# Nanobody design against bacterial CcmA

Target, CcmA: MDISKTKAVIGEGAHFSGTISNAKSIEINGTVEADLEAEKVSIGPEGEFRGAIKSDLVVISGHYHGEMHAHSVWATETAQIAGEVHYQSLQMDRGAALNCRVVHNWTEDTGNSVAEPEDEDAASDDAETGDEAS

Starting nanobody, numbered sequentially: QVQLVESGGGLVQPGGSLRLSCAASGSDDTFVIMGWYRQAPGEQRESVASMLFPFKETYADSVKGRFTISRDNAKNTVALQMNSLKPEDTAVYYCHAQDTLRGRSFHYWGQGTQVTVSS

Computed backbone of the complex, before any changes:
């Protein structure tokens, strides 16, 4: 039951300090100092984030400092990351600057590889209808 | 349920411009990638332009400098501005979206919109 999902954008030049929780997605283009829990987080090239992140996916194009826990992390070519990053999947584009401790979470890896190999290998060719049954 | 709806296709003369738009309906989701593919008769579908949430843009070499992808976050849409169109740009253009949830990727496609560049 998914009735409290929210989307948020912190715009360029905005400054926010506090706690952000229960977001479905948040896009950060301004300056934020916060503890953040969201399903998807993106930090744009002009964005600056300091604090803790707990998320499913984090895409970083700007500045991050703190402790991040996410299943998937994608650092684009303009990313600057300091502190600590805990991940199961990490993609780093050329030019990304990681001055941080990176910690791979090795939990349950074998169960995923056995059960359903649909993520990376099959998904690119099977999107012909547009209706994904839940 | 997710549905991608393209608009803006049509017939245009060489050197002309078109703007394609794609809106996600039936969902409030933020997609990891949104972009455009195209397929000409007898050809394989090819990537034209894509945008990784929120700002990374990637273009096929054949369209660099002529096409611009952009995103309107308030409307959960992606657009493709196509300038200096050539006959070889004639194709069906498909909106594509990719989401990632718990490490798994999901792909969505629109129905396509025809772009025809001819004199």
């Amino acid at each position: 039951m998914d009735i409290s999902k929210t989307k948020a954008v912190i715009g360029e030049g905005a400054h926010f300090s506090g706690t952000i929780s229960n977001a479905k997605s948040i896009e950060i283009n301004g300056t934020v100092e916060a503890d953040l829990e969201a399903e998807k987080v993106s930090i744009g090239p002009e964005g600056e984030f300091r604090g803790a992140i707990k998320s499913d996916l984090v895409v970083i194009s700007g500045h991050y400092h703190g402790e991040m826990h996410a299943h998937s992390v994608w650092a684009t070519e303009t990313a600057q990351i300091a502190g600590e990053v805990h991940y199961q999947s990490l993609q780093m584009d050329r030019g990304a600057a990681l001055n941080c401790r990176v910690v791979h979470n090795w939990t349950e890896d074998t169960g995923n590889s056995v059960a359903e190999p649909e993520d990376e290998d099959a998904a690119s060719d099977d999107a012909e209808t547009g209706d994904e049954a839940s | 349920q997710v549905q991608l709806v393209e608009s803006g296709g049509g017939l245009v003369q060489p050197g002309g411009s078109l703007r394609l738009s794609c809106a996600a309906s039936g969902s409030d989701d933020t997609f990891v990638i949104m972009g455009w593919y195209r397929q000409a008769p007898g050809e394989q579908r090819e990537s034209v332009a894509s945008m990784l949430f929120p700002f990374k843009e990637t273009y096929a070499d054949s369209v660099k400098g002529r096409f611009t992808i952009s995103r309107d976050n308030a409307k959960n849409t992606v657009a493709l501005q196509m300038n200096s169109l050539k006959p070889e740009d004639t194709a069906v253009y498909y909106c594509h979206a990719q989401d990632t949830l718990r490490g798994r990727s999901f792909h969505y496609w629109g129905q396509g919109t025809q772009v025809t560049v001819s004199s």

Every structure and binding outcome described here is a computational prediction rather than a measurement.

## The three binding loops

The first variant places p.Asp99Tyr, p.Leu101Tyr and p.Ser105Phe in the nanobody's CDR3, and is predicted to diminish binding. Neither it nor the starting nanobody docks reliably, so contacts cannot explain the difference. The starting sequence remains the working design.

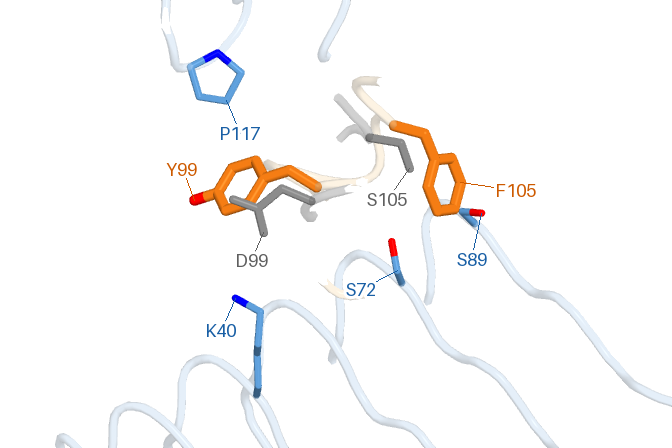
Substitutions p.Ser105Phe and p.Asp99Tyr near target Lys40, Ser72 and Ser89, overlaid in the variant's pose, with old side chains gray, new ones orange and target residues blue. Only one of the repeated predictions is pictured each time, with dashes for its possible hydrogen bonds; the text follows the consensus of the predictions, so the two can differ.

Combining p.Thr30Val, p.Pro54Ser and p.Ser105Glu, one in each CDR, gives a large predicted gain. A defined binding mode appears. In CDR1, Val30 rests against target Lys7 and Ser25, and its backbone hydrogen-bonds to target Lys40. In CDR2, Ser54 hydrogen-bonds to target Glu27, while Glu105 in CDR3 finds no consistent partner. All three substitutions enter the working design.

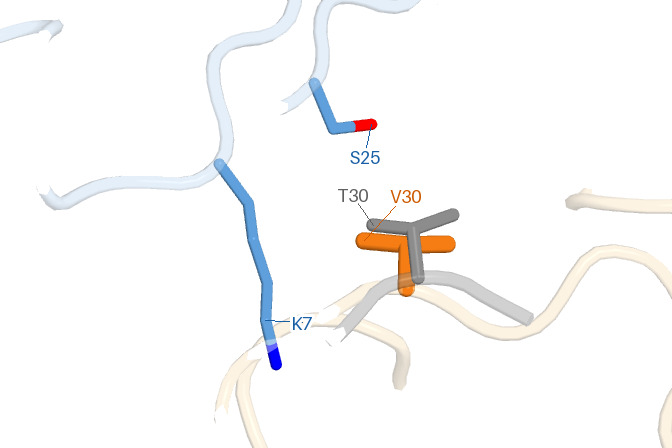
Substitution p.Thr30Val beside target Lys7 and Ser25.

## The strand face from Glu27 to Trp74

With p.Ile33Tyr, p.Leu52Ile and p.Thr100Ile, the modelled interaction gets much weaker. Tyr33 loses isoleucine's contact with target Trp74, and Ile52 keeps that tryptophan but no longer reaches target Val59. Ile100 does settle against target Leu57, but the lost hydrophobic packing may outweigh it.

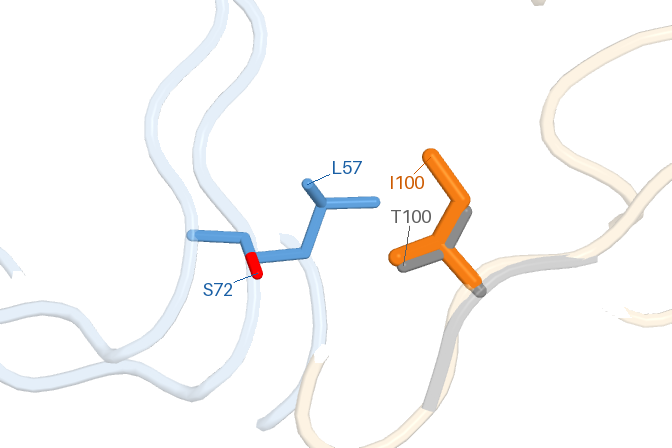
Substitution p.Thr100Ile beside target Leu57 and Ser72.

The set p.Ser54His, p.Phe55Tyr and p.Asp99Gly is predicted to destabilize the complex severely. In the working design, Ser54 bonds to target Glu27, Asp99 forms a salt bridge with target Lys40, and Phe55 covers target Glu27, Ser42, Ile43, Gly44, Pro45 and Ser61. Glycine cannot form that bridge, but the variant has no dependable placement to show which change matters most.

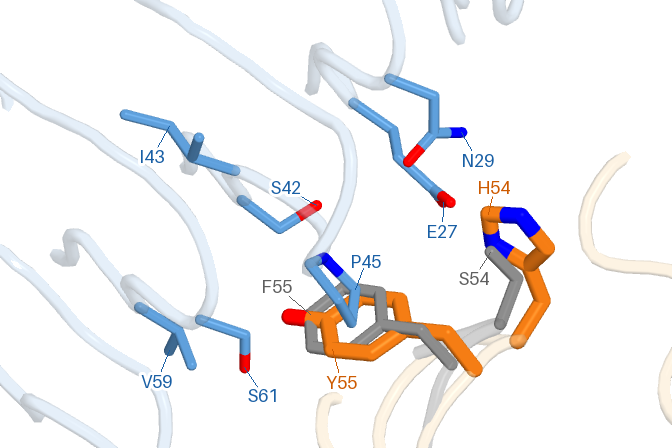
Substitutions p.Phe55Tyr and p.Ser54His overlaid on the working design's pose, near target Glu27, Ser42 and Pro45.

A variant carrying p.Phe31Leu, p.Leu52Arg and p.Phe53Tyr shows a large predicted loss and no clear binding mode. Phe31 only grazes target Lys40, whereas Leu52 lies against target Val59 and Trp74, and Phe53 against target Lys40, Ser42 and Val59. A charged arginine plausibly suits that hydrophobic patch poorly, although its effect is not isolated.

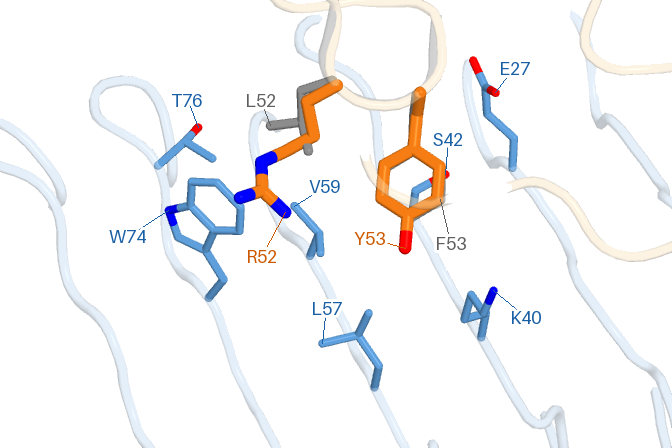
Substitutions p.Phe53Tyr and p.Leu52Arg overlaid on the working design's pose, near target Lys40, Val59 and Trp74.

Together, p.Gln98Ser, p.Thr100Ile and p.Leu101Ile in CDR3 are predicted to stabilize the complex. Thr100 only skims the target, but Ile100 packs against target Leu57, probably a better match for a nonpolar side chain. Position 98 still has no lasting contact, and position 101 still just brushes target Asp56. Elsewhere, Val32 gains contact with target Trp74, and the Gly103 backbone bonds to target Ser72. The three substitutions share the credit and join the working design.

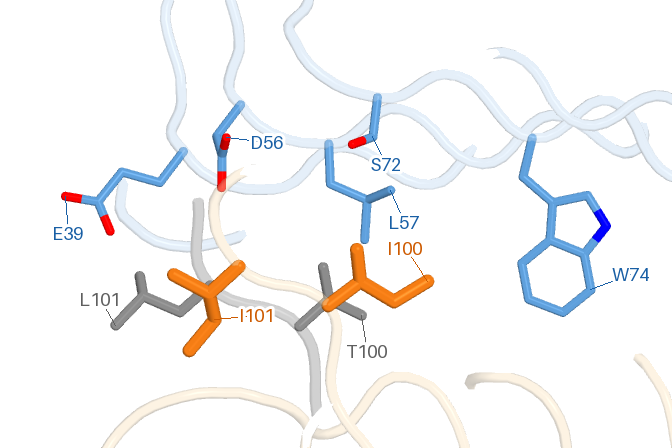
Substitutions p.Thr100Ile and p.Leu101Ile with target Asp56, Leu57, Ser72 and Trp74.

## The CDR2 aromatic pair

Introducing p.Phe53Ile, p.Phe55Asn and p.Gly103Leu is expected to hurt binding badly. Ile53 still meets target Ser42 and Val59, but Asn55 replaces the ring's broad packing with a hydrogen bond to target Glu27. Leu103 trades glycine's backbone bonds to target His71 and Ser72 for packing against target His71 and Gln88. The nanobody shifts, separating Ser54 from target Glu27 and Ile100 from target Leu57.

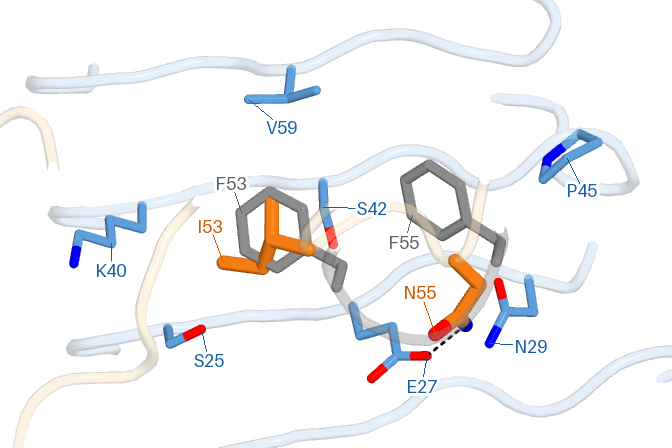
Substitutions p.Phe55Asn and p.Phe53Ile with target Glu27, Ser42, Pro45 and Val59.

The modelled interaction for p.Asp29Ser, p.Phe53Ser and p.Phe55Asp is far weaker. Ser29 reduces a salt bridge with target Lys40 to a hydrogen bond. Ser53 bonds to target Ser42 but gives up the ring's packing, and Asp55 brings a negative charge close to target Glu27, where repulsion is likely. The nanobody moves and finds some new contacts, but Lys56 loses its salt bridge to target Glu77.

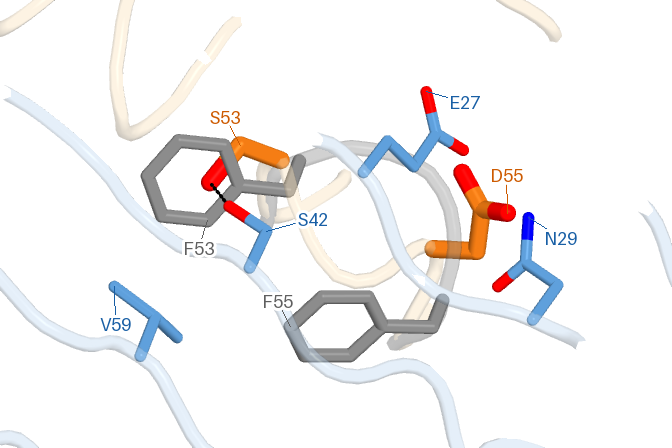
Substitutions p.Phe55Asp and p.Phe53Ser near target Glu27, Ser42 and Val59, with the working design overlaid on the variant's pose.

Next, p.Phe53Arg, p.Phe55Ala and p.Gly103Ala are predicted to diminish binding sharply. The variant cannot be placed with confidence. Removing both rings from the surface around target Ser42 is a likely cause, though alanine might also disturb the backbone bonds that Gly103 makes.

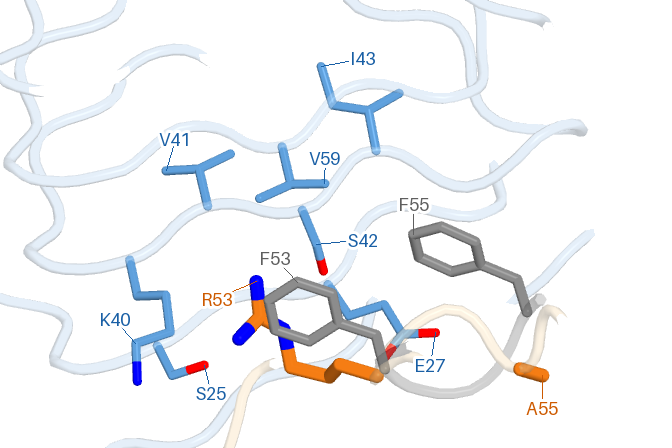
Substitutions p.Phe55Ala and p.Phe53Arg overlaid on the working design's pose, near target Glu27, Lys40, Ser42 and Val59.

## CDR1 and the target's lysines

Restoring starting residues through p.Val30Thr, p.Ser54Pro and p.Ile101Leu brings a large predicted loss. Thr30 keeps the backbone bond to target Lys40, but exchanges valine's packing for a hydrogen bond to target Ser25. Pro54 touches target Glu27 and Ser42 yet cannot donate a hydrogen bond, and neighboring Phe53 leaves target Val59. Position 101 remains marginal, which points toward position 30, position 54 or both.

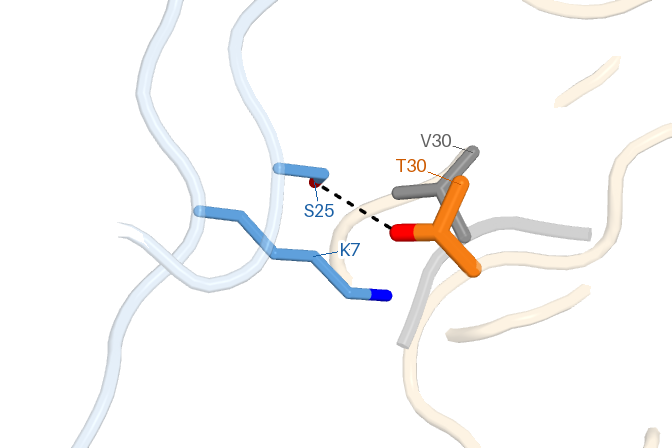
Substitution p.Val30Thr beside target Lys7 and Ser25.

The combination of p.Asp29Thr, p.Phe55Lys and p.Arg102Thr is predicted to destabilize the complex greatly, leaving no reliable docking. It removes both the charge that pairs Asp29 with target Lys40 and the Phe55 ring. Arg102 holds target Asp56 through a backbone hydrogen bond, so its side chain may matter less.

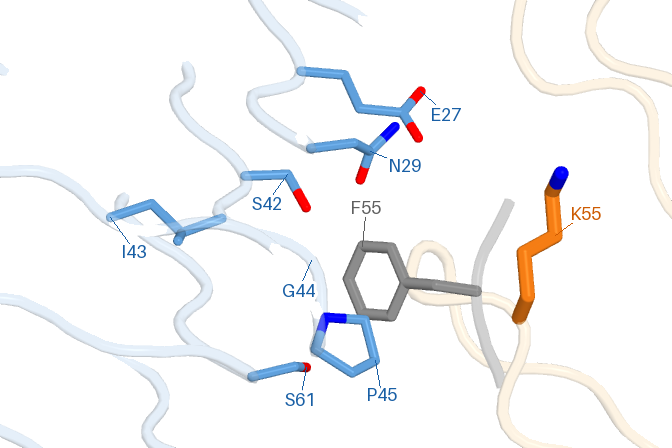
Substitution p.Phe55Lys with target Glu27, Ser42, Pro45 and Ser61.

Within CDR1, p.Asp28Glu, p.Asp29Phe and p.Ile33Pro are expected to hurt considerably. No trustworthy arrangement emerges. Asp28 and Ile33 touch the target only lightly in the working design, so the cause may be the missing Asp29 salt bridge, backbone strain from proline, or both.

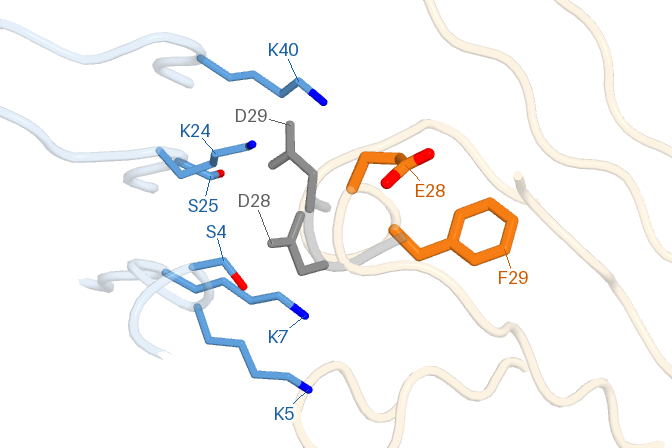
Substitutions p.Asp29Phe and p.Asp28Glu overlaid on the working design's pose, near target Lys5, Lys7, Lys24 and Lys40.

## The rim near His71 and Glu77

With p.Ile33Thr, p.Arg102Phe and p.Gly103Asn, predicted binding is essentially unchanged. Phe102 retains the backbone bond to target Asp56 and lies against that residue and target His71. Asn103 also meets this histidine and hydrogen-bonds to target Ser72 and Gln88. Meanwhile, Thr33 loses a faint contact with target Trp74, and Val30 leaves target Ser25. These changes may cancel, and the working design stays as it is.

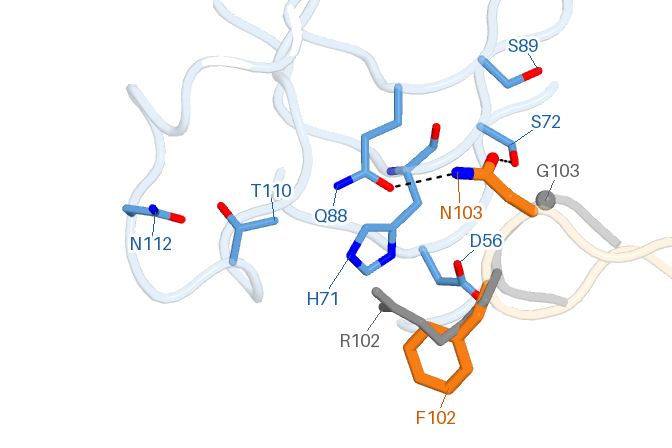
Substitutions p.Arg102Phe and p.Gly103Asn with target Asp56, His71, Ser72 and Gln88.

For p.Asp28Trp, p.Phe53Tyr and p.Lys56His, the result is a predicted loss. Trp28 adds packing with target Lys5 and a backbone bond to target Lys7. However, Tyr53 lacks phenylalanine's contact with target Lys40, and the shorter, mostly neutral His56 gives up the salt bridge to target Glu77. The added contacts apparently do not compensate.

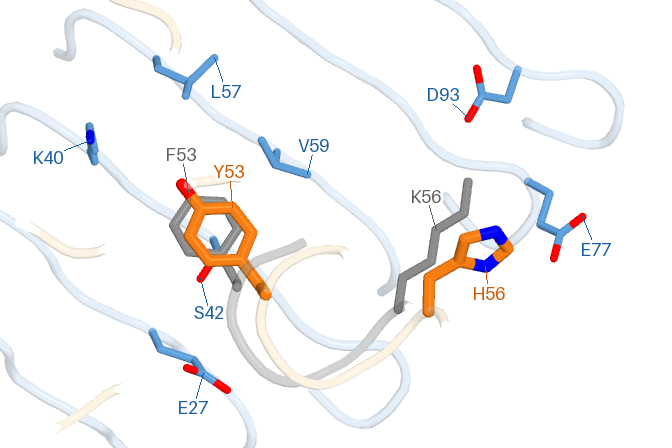
Substitutions p.Phe53Tyr and p.Lys56His with target Lys40, Ser42, Val59 and Glu77.

## The surface around Gly44 and Pro45

After p.Val30Leu, p.Val32Ile and p.Phe55Leu, the modelled interaction gets weaker. Leu30 keeps only the backbone bond to target Lys40, Ile32 moves from target Trp74 to Leu57, and Leu55 covers a smaller patch at target Ser42 and Val59. The nanobody shifts and Ser54 loses its bond to target Glu27. All three positions remain hydrophobic, suggesting that shape matters too.

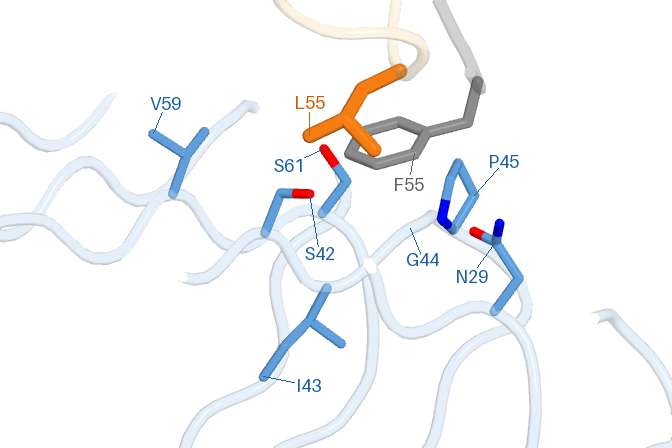
Substitution p.Phe55Leu with target Ser42, Gly44, Pro45 and Val59.

The variant with p.Phe55Pro, p.Ile101Met and p.Arg102Tyr is predicted to diminish binding greatly. Pro55 hardly reaches target Asn29 and Pro45, and the repositioned nanobody loses its Leu52 contact with target Val59 and its Ser54 bond to target Glu27. Met101 stays peripheral, while Tyr102 keeps the backbone bond to target Asp56 and adds packing there, so CDR2 is the likelier source of the loss.

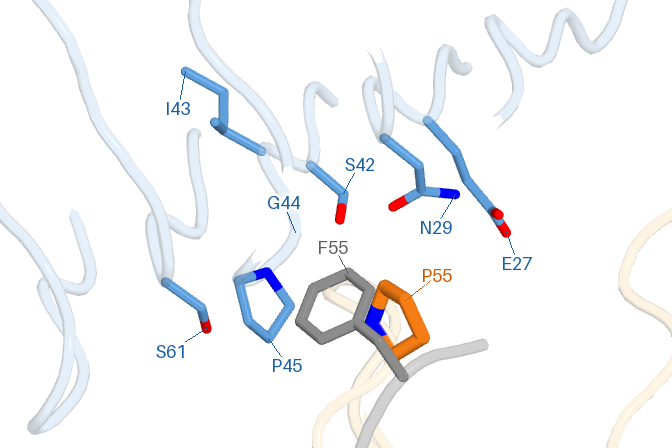
Substitution p.Phe55Pro with target Glu27, Asn29, Gly44 and Pro45.

## What CcmA wants from a binder

The best design carries p.Thr30Val, p.Pro54Ser, p.Gln98Ser, p.Thr100Ile, p.Leu101Ile and p.Ser105Glu. It has a confidently modelled interface and a large predicted gain over the start.

Final nanobody: QVQLVESGGGLVQPGGSLRLSCAASGSDDVFVIMGWYRQAPGEQRESVASMLFSFKETYADSVKGRFTISRDNAKNTVALQMNSLKPEDTAVYYCHASDIIRGREFHYWGQGTQVTVSS

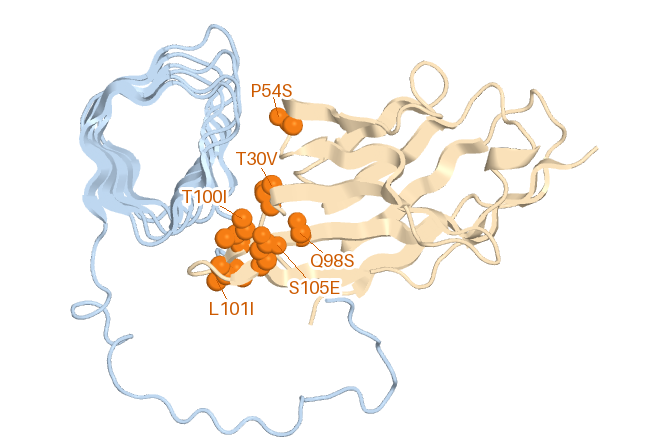
The final complex, with CcmA pale blue, the nanobody pale orange and side chains that differ from the start as orange spheres.

The predictions favor hydrophobic coverage of the target's strands, centered on nanobody Phe53 and Phe55 around target Ser42. Every variant replacing either ring fares worse, although always alongside other substitutions. Aliphatic side chains extend this coverage: Leu52 and Val32 at target Trp74, Ile100 at target Leu57, and Val30 at target Lys7 and Ser25.

Around that core, the models favor a small hydrogen-bond donor at position 54 for target Glu27, acidic residues at 29 and 99 for target Lys40, and a positive charge at 56 for target Glu77. Positions 102 and 103 make backbone bonds and appear to tolerate some side-chain changes.

The predictions argue against shrinking the CDR2 rings or making them polar, putting charge at 52, 53 or 55, placing proline at 54 or 55, and giving up salt bridges for extra contact at the rim.